Sequence variants of a minibinder against BbsA

The target is the benzoylsuccinyl-CoA thiolase subunit BbsA from Thauera aromatica.

Target sequence: SEQKPNKKPEKKPDITFFHPDLLEAPADGRAPYLKGYRCKKCGQLDFPKLSPCPSCWGEEFEVVPLSRRGKLYSFSDNFIGQAGMKTPYSFGYIDLPENLRIFAQLEGAPGSFRCDDEVELTVGTVRDNRDGVPLISYKFRKI

Starting minibinder sequence: QSLEEIFYEAKKELIKENPSVGIINDQFSKVLIKRLEKDGIFDLETVKKELSYAHYQIEYLYLLD

Computed backbone of the complex, before any changes:
């Protein structure tokens, strides 16, 4: 049988997408993408979903795959932790081609980010839950 | 009136209607304030809308299991 290196040979990581309505990992091996939600009534696109639609109060939405690359609009490096989040960590706002501004954790060393950096979607731990299980979700990293 | 003063006024008003807005701590506030300043957004009503949206995002993305 095949043997892969395992960082914790006695315990499998319990990895699931934290809030699976946020991103999709296609079965065919294509890269993951964020799920935008377009109101079926007025066409307004948002991430995450805003229900009811803030423009028209519609309650029906369709999923739209969002671009995986964007531009870092603003960011902050944080050195004081919150429960479940290991310091240091960084947050930013990313502008996507769909005219959406995404709030996201950034993957990378503090001090490495600059406004207008090109960034791409990645998947990783955003925090741990109360039992120490990693919560896996979307992040952005500098290209 | 500085954007920081306007932001914390907005937060105070929103907490009266929804106390969970208080989970938006200074670290989360810092990134939002920087964004709003770069956008040139200084009016209380728009800051309240942006803070309310940020609160929803942070609670949804990080705090709801």

The structures and binding effects described here are model predictions, and experiments might show otherwise.

1. The first variant carries the binder mutations V31Y+K34R+K38V. In the parent sequence, V31 sits among target F75, S76, F91, Y93 and F103, K34 grazes target F75 and S76, and K38 lies against target Y73 and hydrogen bonds to its backbone. Predicted binding is far weaker, and no reliable bound arrangement emerges. Tyrosine may overfill the site at position 31, but the three mutations cannot be judged separately.

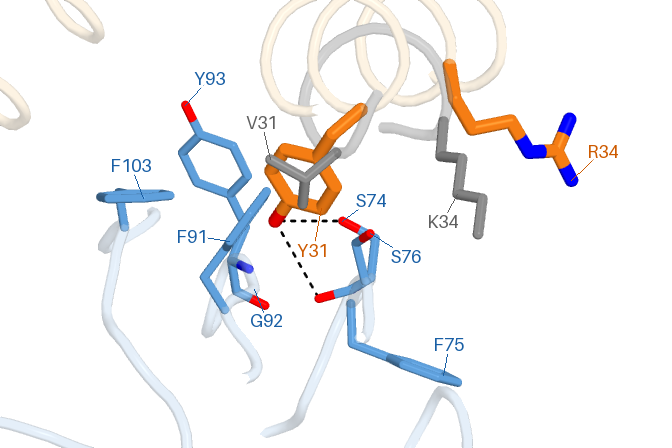
V31Y and K34R near target F75, F91, Y93 and F103, with old side chains in gray, new ones in orange and target residues in blue. These views use one predicted model apiece and draw its polar contacts as dashes; the discussion ignores those that don't recur across predictions.

2. R35Y replaces an arginine in binder helix 3 that rests on target Y73 and Y93, close to the like charge of target R101. The variant comes out far behind in the prediction. The binder can no longer be placed with confidence, perhaps because a rigid ring fits poorly beside the target tyrosines even though it removes the charge.

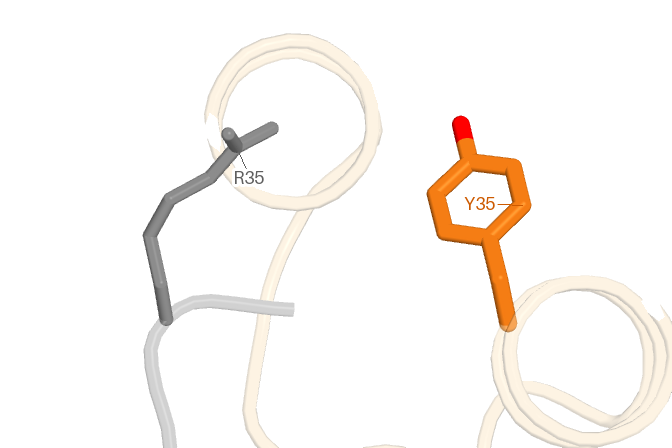
R35Y, with the parent binder superimposed on the variant.

3. In Q27N+R35I+Y60K, the outgoing Q27 touches target N78, R35 meets target Y73 and Y93, and Y60, in helix 4, contacts target H19, L22 and P48. The combination is predicted to diminish binding sharply. Without a trustworthy complex, neither the branched isoleucine nor the lost aromatic ring can be singled out as the cause.

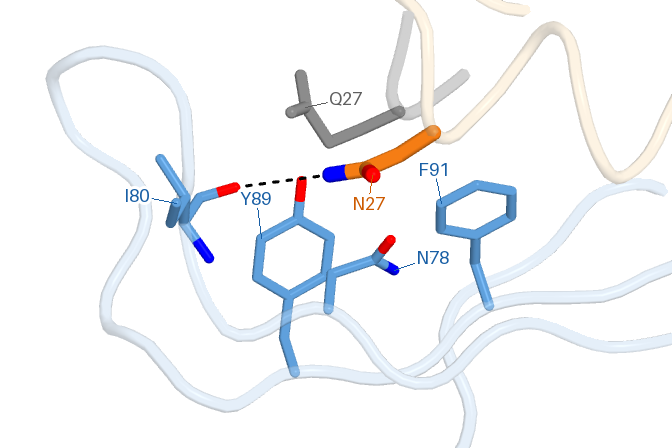
Q27N with target N78, I80, Y89 and F91.

4. G22R alters a glycine in binder helix 2 that has no stable contact with the target. Predicted binding is weaker, so the starting design remains the parent sequence. The arginine finds no lasting partner either, while binder K30 loses its hydrogen bond to the target D77 backbone and binder V31 loses touch with target F75. An indirect effect on the binder's shape is plausible, since glycine allows conformations that other residues disfavor.

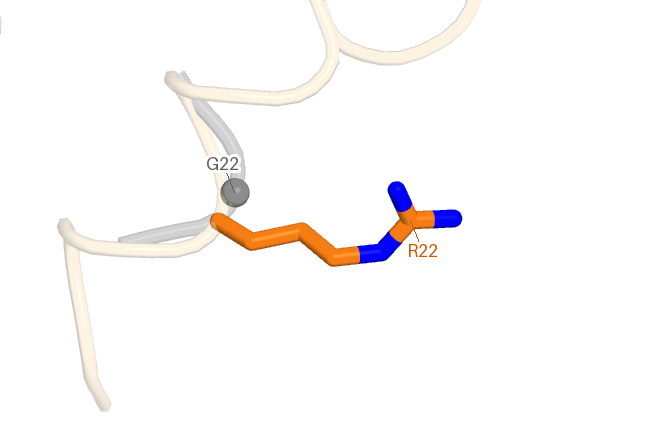
G22R in the binder.

5. Q27N+R35A+L63F shortens the glutamine beside target N78, trims the arginine lying on target Y73 and Y93, and replaces a helix 4 leucine that only brushes target Q82 and R127. The variant comes out ahead in the prediction and becomes the parent sequence. N27 adds a hydrogen bond to target Y89, A35 still touches the target tyrosines, and F63 leans on target R127. The backbone of binder V31 also gains a hydrogen bond to target S74. Removing bulk and positive charge near target R101 may let helix 3 settle closer, although this variant alone cannot apportion the gain.

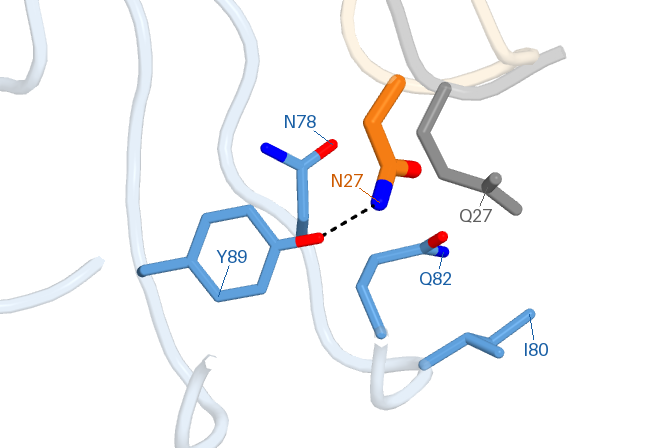
Q27N with target N78, I80, Q82 and Y89.

6. V31K puts a charge in place of the valine surrounded by target F75, F91, G92, Y93 and F103. Predicted binding is much weaker. The binder shifts, and the lysine retains only target F75 from the valine's surroundings. The likely reason is the cost of burying a long, charged side chain among aromatic rings.

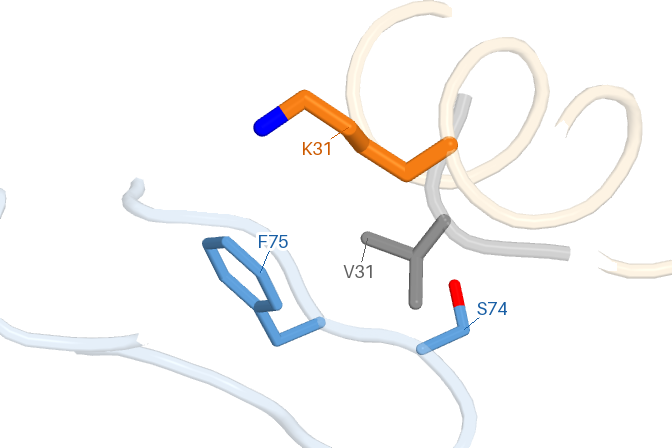
V31K with target S74 and F75, the parent binder superimposed on the variant.

7. Y62F removes the hydroxyl from a helix 4 tyrosine that hydrogen bonds to the target Q105 backbone and touches target V126. The variant probably comes out behind in the prediction and is not kept. Phenylalanine contacts target M85, F91 and F103, and its backbone still bonds to target R127. The link to target Q105 is gone, however, which may account for the apparent loss.

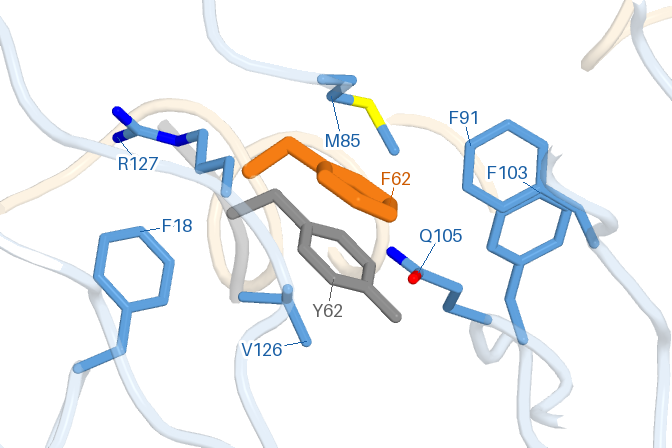
Y62F with target M85, F91, F103, Q105, V126 and R127.

8. K30T exchanges a helix 3 lysine lying against target S76 for threonine. The mutation is predicted to boost binding and is carried forward. Threonine touches the same serine, and binder Y62 now lies against target R127, but the hydrogen bonds from binder N27 to target Y89 and from binder Y62 to target Q105 disappear. These contacts do not explain the gain.

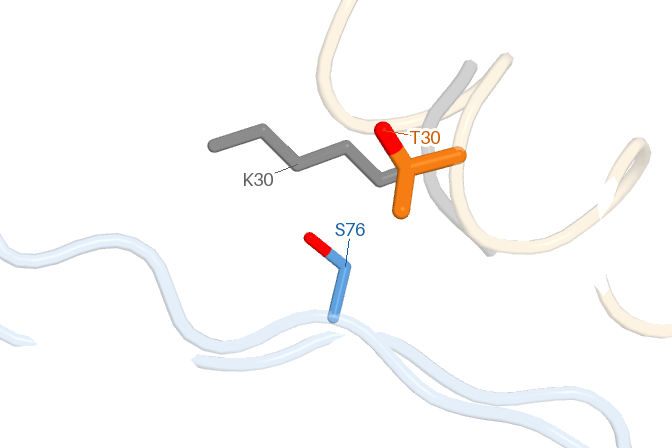
K30T beside target S76.

9. A35R restores arginine where the parent sequence has alanine against target Y73 and Y93. Predicted binding is far weaker. The arginine reaches target C115 and forms a salt bridge with target D116, but the binder moves, and its V31 backbone loses the hydrogen bond to target S74. Together with R35Y, this suggests that position 35 needs a small side chain, and that a new salt bridge cannot make up for a displaced helix.

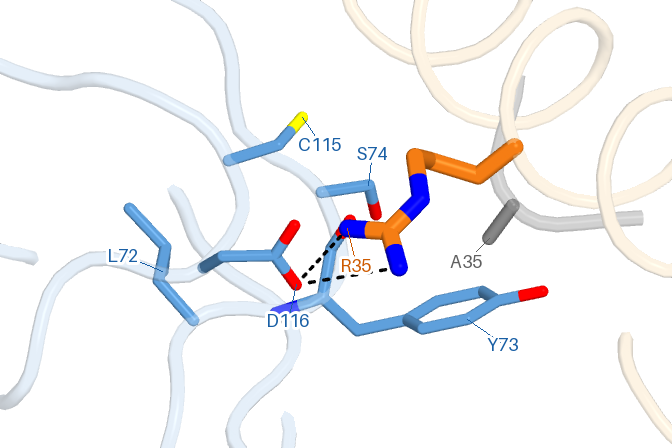
A35R with target Y73, S74, C115 and D116, the parent binder superimposed on the variant.

10. D39M+Y62F+L64N changes separate parts of the interface. D39 hydrogen bonds to target Y73 and forms a salt bridge with target R101, Y62 touches target M85, F91 and R127, and the loop residue L64 meets target H19. The set is predicted to diminish binding greatly. M39 stays against target Y73 without the polar interactions, F62 retains target F91, and N64 retains target H19. Losing the aspartate's pairing is a plausible cause, though D39M is not tested alone.

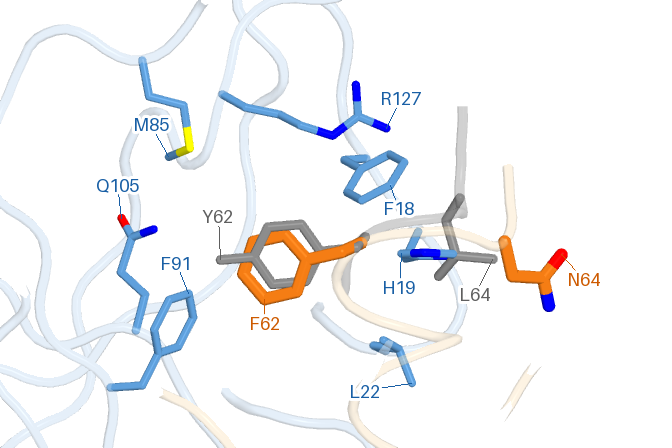
Y62F and L64N with target H19, M85, F91 and R127.

11. V31I+I58V+F63W makes conservative exchanges at the valine in the target's aromatic pocket, the isoleucine on target F103, and the phenylalanine that now only skims target R127. Predicted binding is about the same, and the parent sequence stays. I31 keeps most of the valine's neighbors, V58 still meets target F103, and W63 spreads over target F18, H19, P20 and L135. Contacts with target P48 and L50 are lost from binder Q57 and Y53, respectively, so gains and losses may cancel.

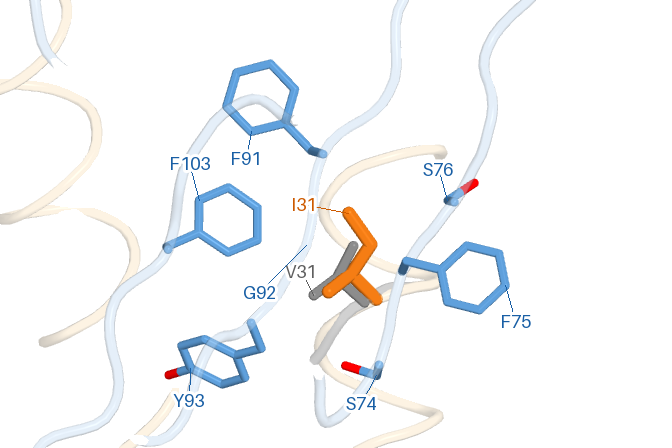
V31I among target S74, F75, S76, F91, G92, Y93 and F103.

12. Y62F is now made alone in the parent sequence containing T30, where the tyrosine touches target M85, F91 and R127. The variant comes out roughly level in the prediction and is not adopted. F62 lies against target F91 and F103 and keeps its backbone bond to target R127. This parent has no hydrogen bond from Y62 to target Q105 to lose, which could explain the difference from variant 7. The result also points toward D39M or L64N as the source of the loss in variant 10.

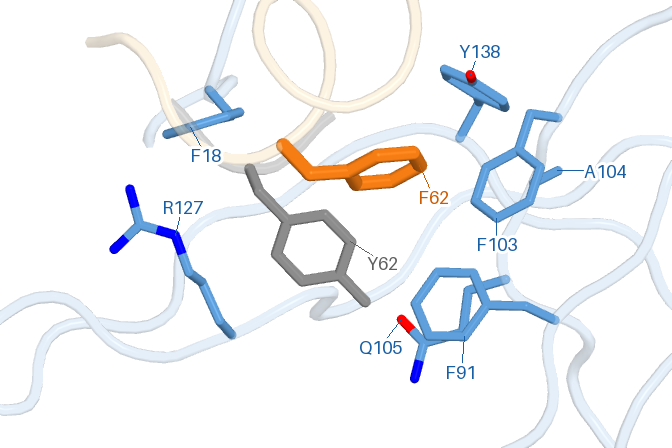
Y62F with target F91, F103, Q105, R127 and Y138.

13. K38W replaces the helix 3 lysine that runs along target Y73 and hydrogen bonds to its backbone. Binding is predicted to be far weaker, with no dependable placement of the binder. A bulky indole presumably cannot reproduce the fit of a slender, flexible chain tipped with a hydrogen bond donor.

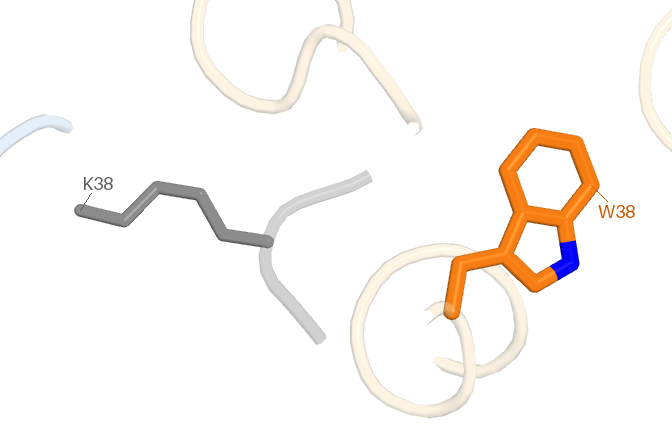
K38W, with the parent binder superimposed on the variant.

14. V31W introduces an aromatic side chain where valine meets target F75, F91, Y93 and F103. The variant falls far behind in the prediction. Tryptophan touches the same residues and hydrogen bonds to target S74, but binder N27, T30 and K34 lose interactions with target N78, S76 and F75, respectively. The large ring seems to occupy the pocket at the expense of the neighboring helix turns.

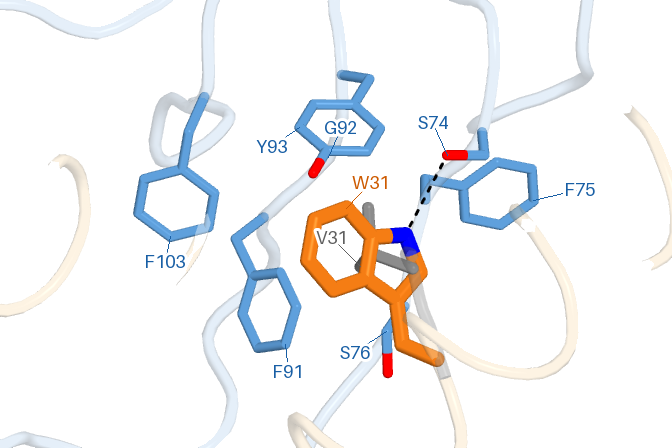
V31W among target S74, F75, S76, F91, G92, Y93 and F103.

15. F63Q substitutes a polar side chain for the helix 4 phenylalanine in marginal contact with target R127. Predicted binding is probably weaker, and phenylalanine is retained. Glutamine makes similarly little contact, while binder Y53 and Q57 lose touch with target L50 and P48. The contacts at position 63 itself offer no clear explanation.

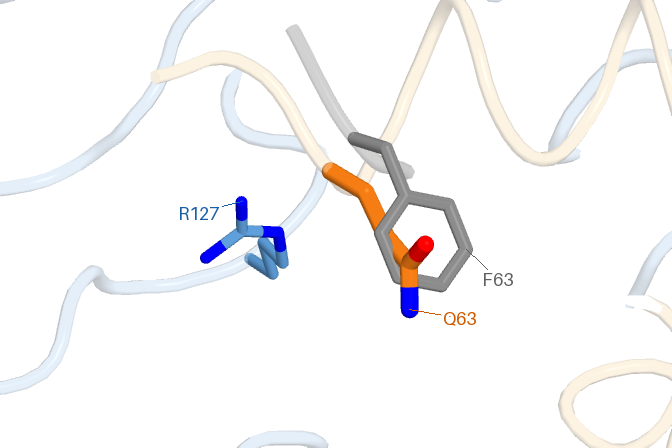
F63Q beside target R127.

16. V31L+L32Y+A35Y changes one face of helix 3, where V31 fills the aromatic pocket, L32 touches target Y93 and F103, and A35 meets target Y73 and Y93. The mutations are predicted to diminish binding severely, leaving no credible complex. Crowding is a reasonable inference given R35Y and V31W, but the effect of each mutation alone remains unknown.

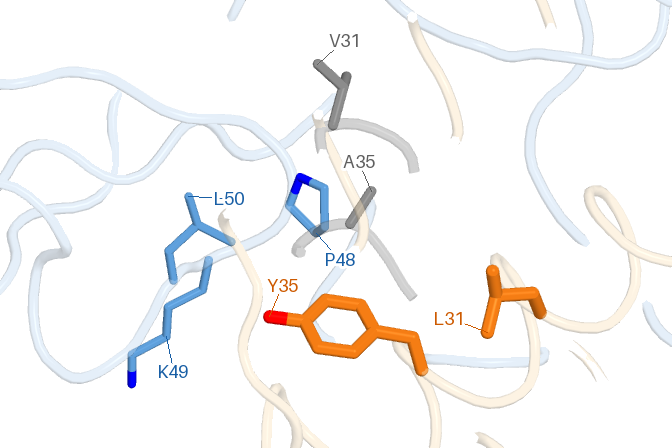
V31L and A35Y with target P48, K49 and L50, the parent binder superimposed on the variant.

17. L61Q places a polar side chain at a helix 4 leucine that contacts target F103. Predicted binding is stronger, and the mutation is kept. Glutamine lies against target Y138 and hydrogen bonds to its backbone and side chain. Binder N27, Y53 and Y60 also gain hydrogen bonds to target Y89, the R101 backbone and D21, respectively. The amide probably satisfies polar groups on this target strand that leucine cannot engage.

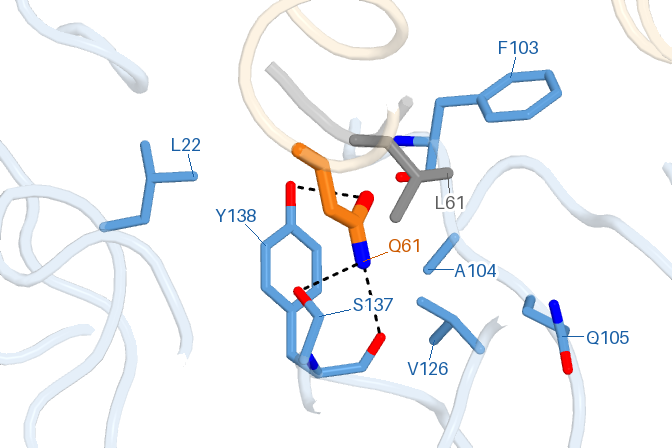
L61Q with target L22, F103, Q105, S137 and Y138.

The best design overall is variant 17, which carries Q27N+K30T+R35A+L61Q+L63F relative to the start. Its predicted binding is far stronger than that of the starting design, and its interface is modelled with confidence.

Final sequence: QSLEEIFYEAKKELIKENPSVGIINDNFSTVLIKALEKDGIFDLETVKKELSYAHYQIEYQYFLD

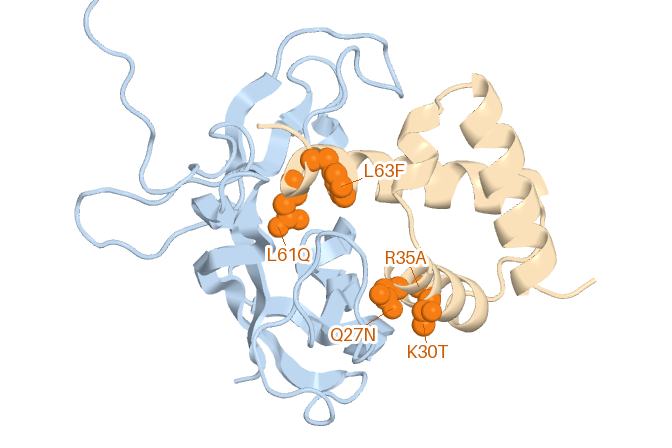
The whole final complex, with the target in pale blue, the binder in pale orange and the side chains that differ from the start as orange spheres.

Against BbsA, the predictions favor a binder whose helix 3 lies close to the aromatic strand surface formed by target Y73, F75, F91, Y93 and F103. Binder position 31 suits a compact hydrophobic residue, valine or possibly isoleucine, flanked by F28 and L32, and position 35 suits alanine. Around this core, threonine is preferred to lysine at binder position 30, and lysine to tryptophan at 38. Binder N27, bonded to target N78 and Y89, and binder D39, paired with target Y73 and R101, also appear suitable, although that evidence comes from combined mutations.

On helix 4, the predictions favor glutamine at position 61 to hydrogen bond with target Y138. Binder Y56 and Y60 cover the target loops around P48 and H19, though neither is tested alone. Tyrosine is the safer choice at binder position 62, where it bonds to the target Q105 backbone again in the final design, and an aromatic residue is probably preferable at 63. The changes to avoid in the binder are charge or a large ring at 31, arginine or tyrosine at 35, tryptophan at 38, and arginine in place of G22.